Side-chain changes in a minibinder against a HAD family phosphatase

The target is a HAD family phosphatase from unclassified bacteria, or possibly one domain of it.

Target sequence: MRQSDISVIFDMDGTIFDTERLVLDCWEQVGERHGIPGIREVFMQCIGTNNVRTQEIVYEHYGNDFPYEKFRGESSVLFHEIAGTQGIPVKPGAAELLKYLSEEKVPLGLASSTRLAVVTQELQEAGLYDYFHVVVGGDLLKNSKPAPDIYMMTCRRMGALPENTYAVEDSYNGIRSAHSACLRPIMVPDLMPATEEMRNLSVAVFEDLFQVKEYFETILG

Starting binder: MSSRERYRRADDELVRLVKEAEERGDDELADALWRAIAILSDLYYMGPDFEEALEAVERYVEERRR

The predicted pose of the binder on its target:
Amino acid sequence: MRQSDISVIFDMDGTIFDTERLVLDCWEQVGERHGIPGIREVFMQCIGTNNVRTQEIVYEHYGNDFPYEKFRGESSVLFHEIAGTQGIPVKPGAAELLKYLSEEKVPLGLASSTRLAVVTQELQEAGLYDYFHVVVGGDLLKNSKPAPDIYMMTCRRMGALPENTYAVEDSYNGIRSAHSACLRPIMVPDLMPATEEMRNLSVAVFEDLFQVKEYFETILG
Amino acid sequence: MSSRERYRRADDELVRLVKEAEERGDDELADALWRAIAILSDLYYMGPDFEEALEAVERYVEERRR
Repeated sequence: MRQSDISVIFDMDGTIFDTERLVLDCWEQVGERHGIPGIREVFMQCIGTNNVRTQEIVYEHYGNDFPYEKFRGESSVLFHEIAGTQGIPVKPGAAELLKYLSEEKVPLGLASSTRLAVVTQELQEAGLYDYFHVVVGGDLLKNSKPAPDIYMMTCRRMGALPENTYAVEDSYNGIRSAHSACLRPIMVPDLMPATEEMRNLSVAVFEDLFQVKEYFETILG
Repeated sequence: MSSRERYRRADDELVRLVKEAEERGDDELADALWRAIAILSDLYYMGPDFEEALEAVERYVEERRR
């Protein structure tokens, strides 16, 4: 059977938008302001953790006297200043891939852990919102990634069969979520490299979205 | 006014208040305000209850503008 009936669902942060790199840049700038060494290495250990675990990691590296609340507050302020004036950078290849799939009449969905209102605003500001038939935010669901719920809901709302639907993801929990929903995960690692688990759960692992576009050109071509 | 514009305005006002607390040596209040800034940001992206939190912050900062 040709793949003419495929659908594609995208994760947002780390896949469409270079969100984590902006967070890292903000942490590094605040760290430099206060003479704090090694911020990049600490940040890399915090990726995918919640605030409690992040705080523990920071204290392990810098001591319990570290001004965590001030550091996090300042980093947050800087992030929003940059995002509000410049927007969050779109990942290279994202616009090209979305345009290509849209021209090929492939239904597109977006499934993000971020609140729907924020997802919608960021996609609209980047000029990408209209590519998506369905957009699902994390606030619509009880169970977050790695639970399959968000991908199952997005497929259902698109009228798409999971077995004919690809998920483009950057994160370990995102790949686990898509796989558990019986989708066809494609991983494009952001700041954390693909592991053996990620390769086993994914139909492919690519370096960037241009390679993902080439993959679909082969399938649809 | 968009929810993002309201959030940014509230965030700017919290920063003003934290700087005032730091200038007078009220380290406990400054720390609490930095925590509030970080929590509001987390709620903006991920939270349930963002709108309720934003409204509470808007009342708090408004009472301190005059």

All structures and binding changes described here were predicted by computation, not observed.

Mutant 1. Changing binder tyrosine 7 to serine and tyrosine 45 to serine was expected to reduce affinity. Tyr7, in helix 1, had packed against target His80 and hydrogen-bonded to it, while Tyr45, in helix 2, had rested on target Phe79, His80 and Val118. The small serines kept only the backbone hydrogen bond from position 45 to target Arg115. Lost ring packing probably mattered, though neither change was isolated.

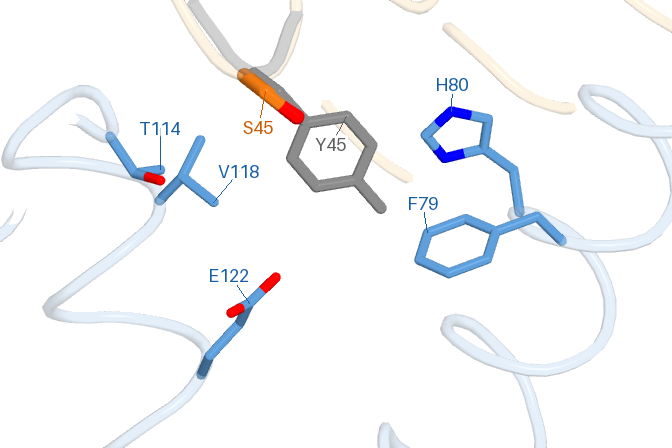
Tyrosine 45 to serine near target Phe79, His80 and Val118, with the old side chain gray, the new one orange and target residues blue. Dashes in these pictures mark polar contacts in a single prediction; the description keeps to bonds found in a majority of the models.

Mutant 2. With binder glutamate 22 changed to threonine and tyrosine 44 to alanine, the design was far inferior by the score. Threonine lost the salt bridge from helix 1 to target Lys70. Alanine, in helix 2, kept a backbone hydrogen bond to target Arg115 but gave up the ring's packing on His80 and Val118 and its hydrogen bond to Gln121. Either loss could have been responsible.

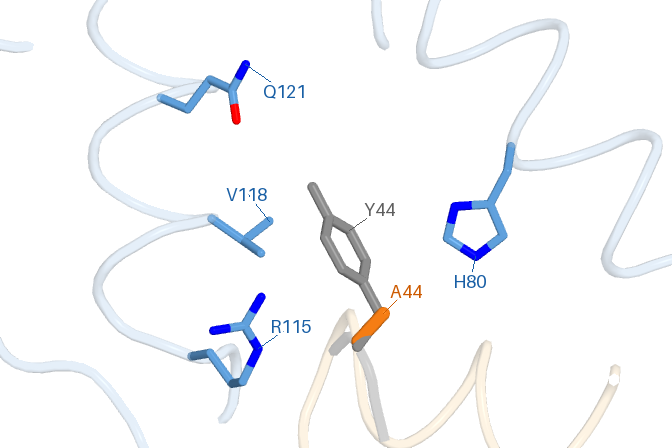
Tyrosine 44 to alanine, with target His80, Arg115, Val118 and Gln121.

Mutant 3. Binder aspartate 11 to asparagine left predicted affinity about the same, and the starting design remained the running best. Both side chains only grazed target Val77 from helix 1, suggesting that the charge here contributed little.

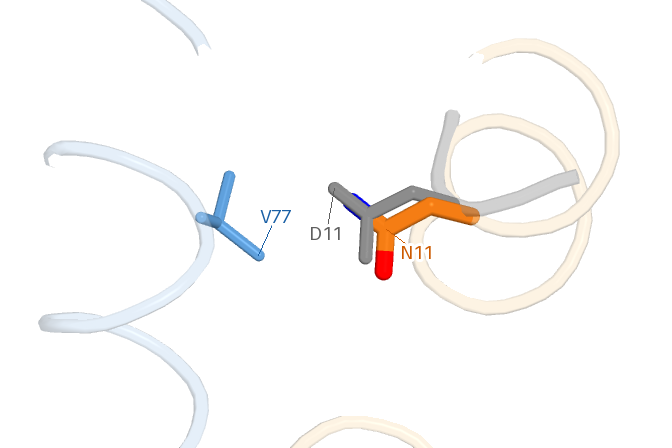
Aspartate 11 to asparagine beside target Val77.

Mutant 4. The calculation was indifferent to changing binder serine 41 to glutamine, so it was not kept. In helix 2, serine had hydrogen-bonded to target Ser76 and His80. The longer glutamine concentrated on Ser76, packing against it and bonding to both its side chain and backbone. Binder Tyr7 and Tyr44 also lost some contact with target His80, so gains and losses may have canceled.

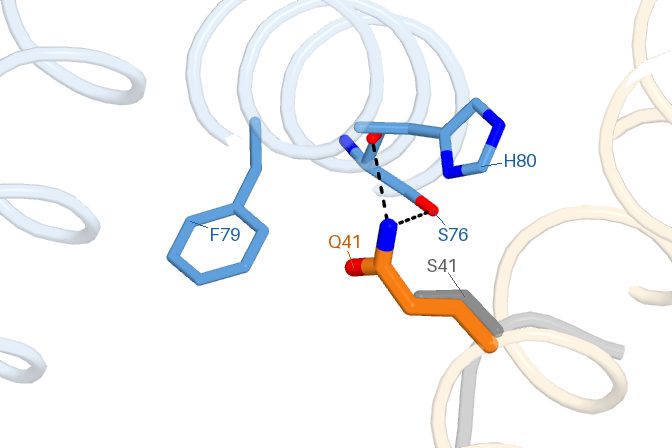
Serine 41 to glutamine, with target Ser76, Phe79 and His80.

Mutant 5. Binder tyrosine 7 to arginine, paired with aspartate 42 to serine, was disfavored by the calculation. Arginine reproduced the tyrosine's packing and hydrogen bond with target His80, but serine could not replace the salt bridge from helix 2 to target Arg72. That missing charge pair was the likelier cause, although it was not tested alone.

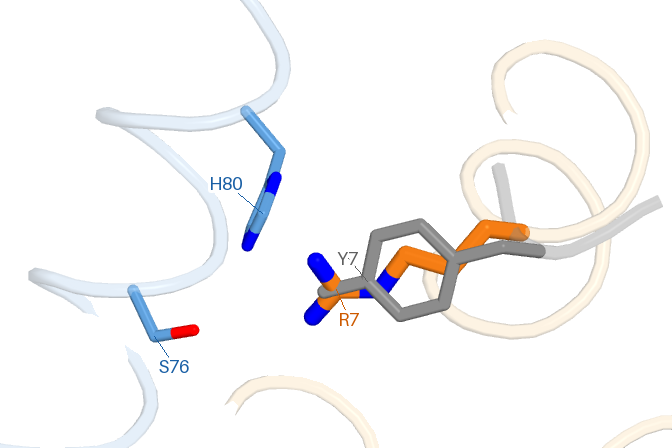
Tyrosine 7 to arginine near target Ser76 and His80.

Mutant 6. Changing binder tryptophan 34 to arginine was expected to reduce affinity sharply. The tryptophan, in helix 2, had lain across target Glu69, Lys70, Gly73 and Glu74, and the mutant could not be placed reliably on the target. Glycine leaves a helix surface open to a flat ring, and a flexible, charged chain was probably a poor substitute despite the nearby glutamates.

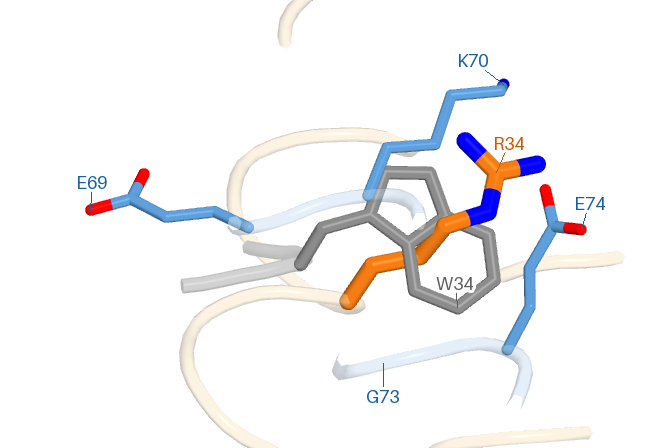
Tryptophan 34 to arginine, with target Glu69, Lys70, Gly73 and Glu74.

Mutant 7. Binder valine 15 to alanine and isoleucine 37 to alanine were together strongly disfavored by the calculation. Val15, in helix 1, had touched target Val77, and Ile37, in helix 2, had covered target Gly73. No dependable binding position emerged. Trimming both may have hollowed out the nonpolar surface facing the target helix.

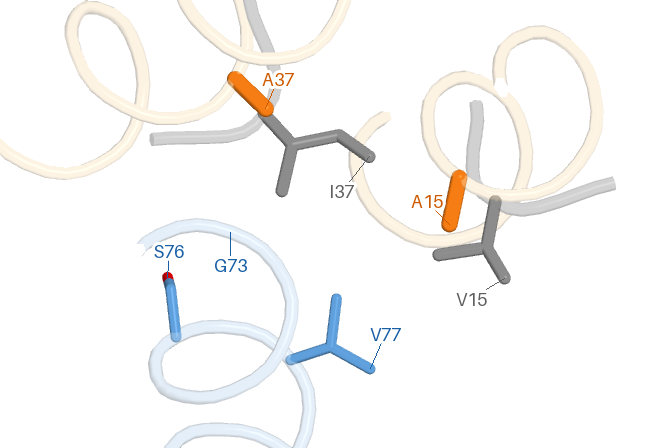
Valine 15 to alanine and isoleucine 37 to alanine, near target Gly73, Ser76 and Val77.

Mutant 8. A design combining binder glutamate 22 to tryptophan with methionine 46 to aspartate was far inferior by the score. The changes removed the acid that had paired with target Lys70 and put a charge where methionine had packed against Ser113, in a target loop. The modelled complex was too uncertain to show new contacts or separate the two effects.

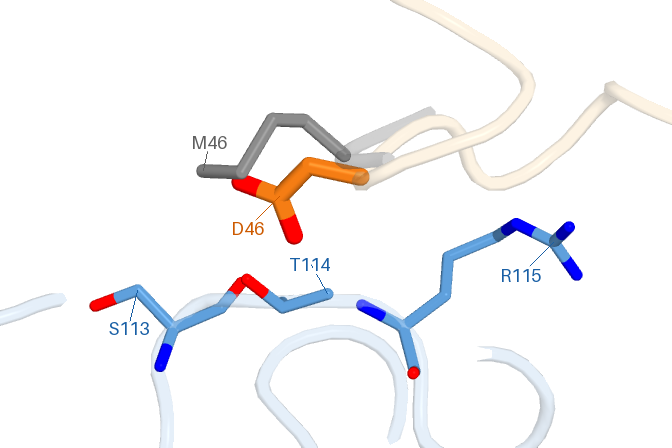
Methionine 46 to aspartate, with the mutant overlaid on the earlier design's pose near target Ser113, Thr114 and Arg115.

Mutant 9. Binder isoleucine 37 to valine, together with arginine 64 to alanine, was expected to reduce affinity. Valine still packed on target Gly73, and position 64, in helix 3, had no lasting contact with the target in either form. The contacts did not explain this result.

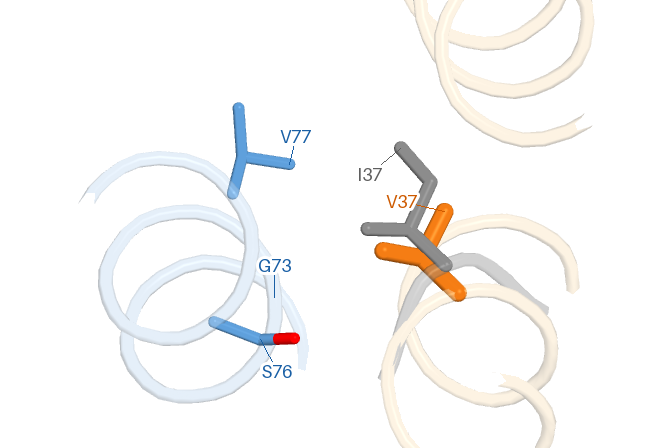
Isoleucine 37 to valine, with target Gly73, Ser76 and Val77.

Mutant 10. The calculation strongly disfavored changing binder phenylalanine 50 to lysine. From helix 3, the ring had packed against target Arg115, whereas lysine found no steady partner. A new hydrogen bond from binder Ser3 to that arginine did not compensate. Aromatic rings sit well against arginine, while another positive charge would tend to be repelled.

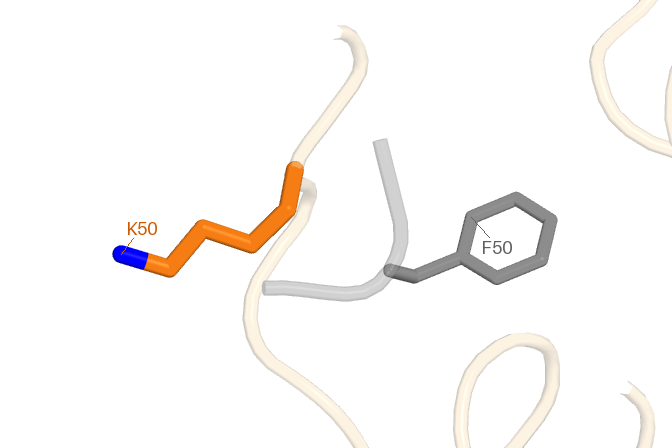
Phenylalanine 50 to lysine, with the old binder overlaid on the new pose and no target residue near enough to draw.

Mutant 11. Binder tryptophan 34 to glutamine proved far inferior by the score. Glutamine still reached target Glu69 and Lys70 but left Gly73 and Glu74 uncovered, and binder Ala38 and Asp42 both lost contact with target Arg72. Taken with the arginine mutant, this suggested that the broad ring helped seat helix 2.

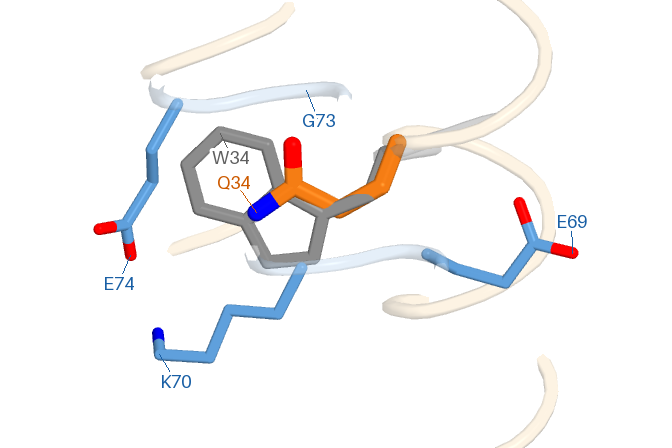
Tryptophan 34 to glutamine beside target Glu69, Lys70, Gly73 and Glu74.

Mutant 12. Changing both binder aspartate 11 to tryptophan and glycine 47 to tryptophan was expected to reduce affinity greatly. The original residues had only brushed target Val77 and Arg115, respectively, and the mutant had no trustworthy docked position. Either ring might have been too bulky, or the binder loop might have needed the flexibility of Gly47.

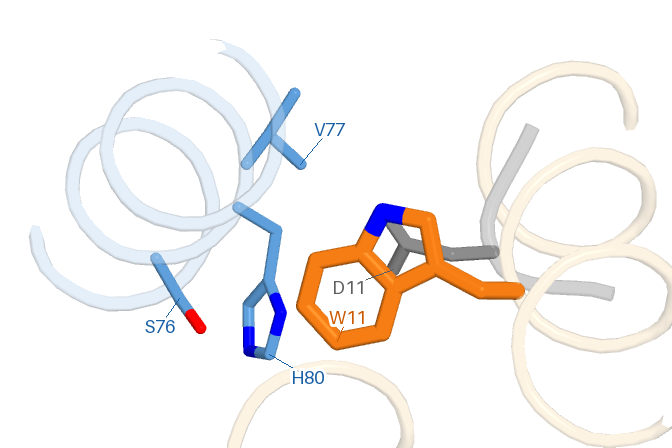
Aspartate 11 to tryptophan, with target Ser76, Val77 and His80.

Mutant 13. Binder isoleucine 37 to glutamate was heavily disfavored by the calculation. Glutamate gained a salt bridge to target Arg72 and a hydrogen bond to Ser76, but no longer packed on Gly73. The salt bridge between binder Arg35 and target Glu69 also disappeared, as did some packing by binder Val15 and Tyr44. The new polar contacts apparently could not repay the lost fit and the cost of drawing a charge out of water.

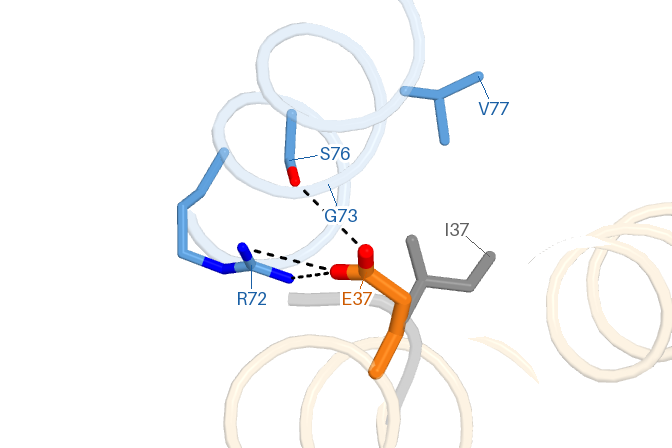
Isoleucine 37 to glutamate among target Arg72, Gly73, Ser76 and Val77.

Mutant 14. Changing binder phenylalanine 50 to tryptophan gave a design inferior by the score. The larger ring still lay against target Arg115, but binder Ile37 lost its packing on target Gly73, and binder Tyr44 on target His80. Aromatic character seemed to suit this site better than lysine had, though the extra bulk may have shifted the binder.

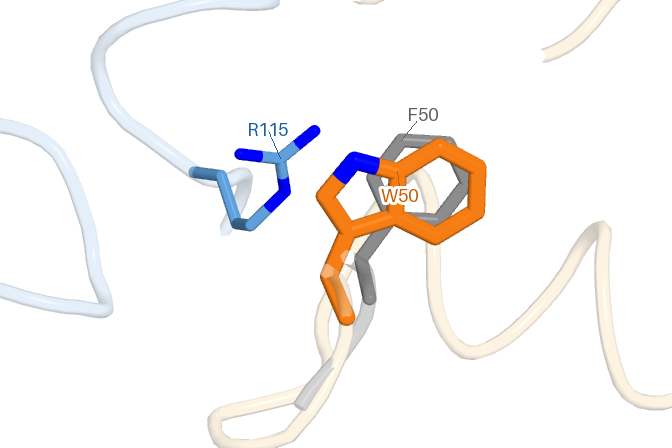
Phenylalanine 50 to tryptophan beside target Arg115.

Mutant 15. Changing binder alanine 38 to tyrosine was expected to enhance affinity, and this mutant replaced the starting design as the running best. Alanine, in helix 2, had touched only target Arg72. Tyrosine spread across target Glu69, Arg72 and Gly73 and hydrogen-bonded to Glu69. Its ring probably filled unused space while its hydroxyl found a polar partner.

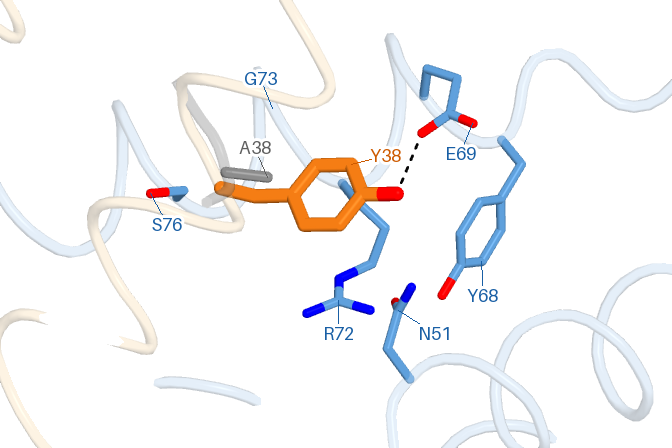
Alanine 38 to tyrosine, with target Glu69, Arg72 and Gly73 among the surrounding residues.

Mutant 16. Added to that design, binder aspartate 11 to phenylalanine and serine 41 to glutamine were favored by the calculation, and both joined Tyr38 in the running best. Where aspartate had hardly reached the target, phenylalanine packed on its Ser76, Val77 and His80. Gln41 again engaged target Ser76, and binder Asp12 gained a hydrogen bond to His80, while binder Tyr7 and Ile37 lost their contacts with His80 and Gly73, respectively. Since glutamine alone had been neutral in the starting design, the new ring probably drove the gain, though the two may have cooperated.

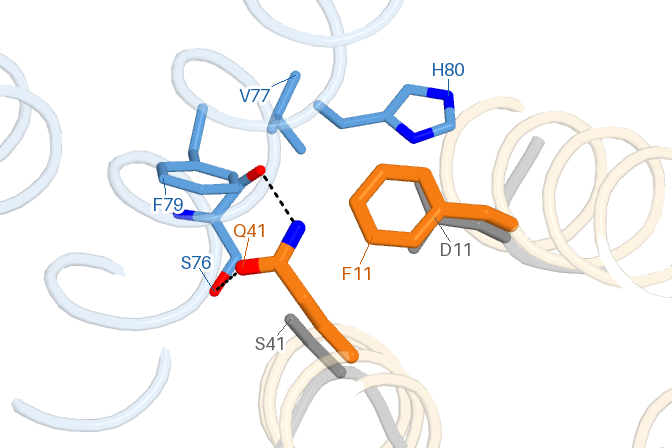
Aspartate 11 to phenylalanine and serine 41 to glutamine, with target Ser76, Val77, Phe79 and His80.

Mutant 17. Binder arginine 4 to leucine was about level with the running best by the score and was not kept. Near the start of helix 1, leucine preserved packing on target Gln121 but lost the salt bridge to Glu125, which apparently added little.

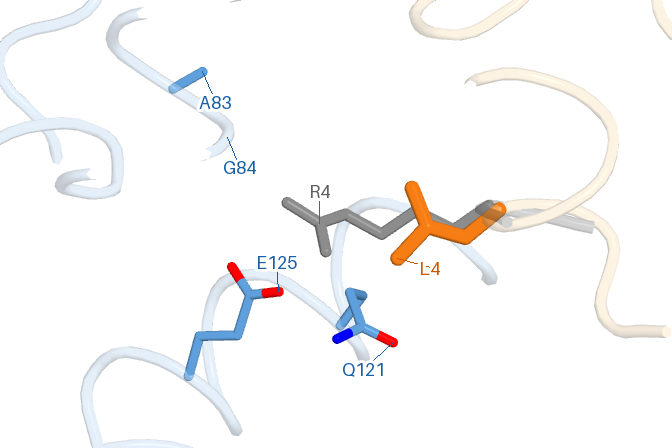
Arginine 4 to leucine near target Gln121 and Glu125.

The best design overall was mutant 16, carrying Phe11, Tyr38 and Gln41. It was far superior to the start by the score, and its interface was predicted with confidence.

Final binder: MSSRERYRRAFDELVRLVKEAEERGDDELADALWRAIYILQDLYYMGPDFEEALEAVERYVEERRR

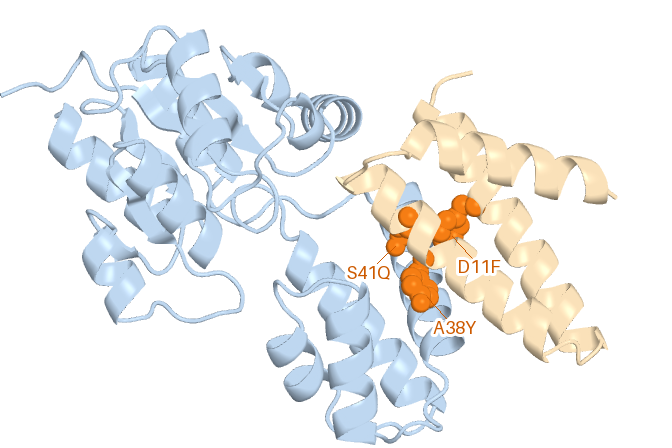
The final complex, with the target pale blue, the binder pale orange and the side chains that differ from the start as orange spheres.

Against this target, the predictions favored aromatic coverage of the helical surface from Glu69 to His80. On the binder, that meant tryptophan at 34 and tyrosine at 38 around target Gly73, and probably phenylalanine at 11 against target Val77 and His80. Isoleucine was preferred at 37, while serine or glutamine at 41 could hydrogen-bond to target Ser76. Beside target Arg115, phenylalanine was the best residue tried at binder position 50.

Evidence from paired changes, which was less certain, supported keeping binder Tyr44 and Tyr45 against target Val118, Met46 against Ser113, and the acids at 22 and 42 opposite Lys70 and Arg72. The calculations argued against arginine or glutamine at binder position 34, glutamate at 37, and lysine or tryptophan at 50. Overall, they favored well-fitted rings and disfavored trading existing packing for extra polar contacts.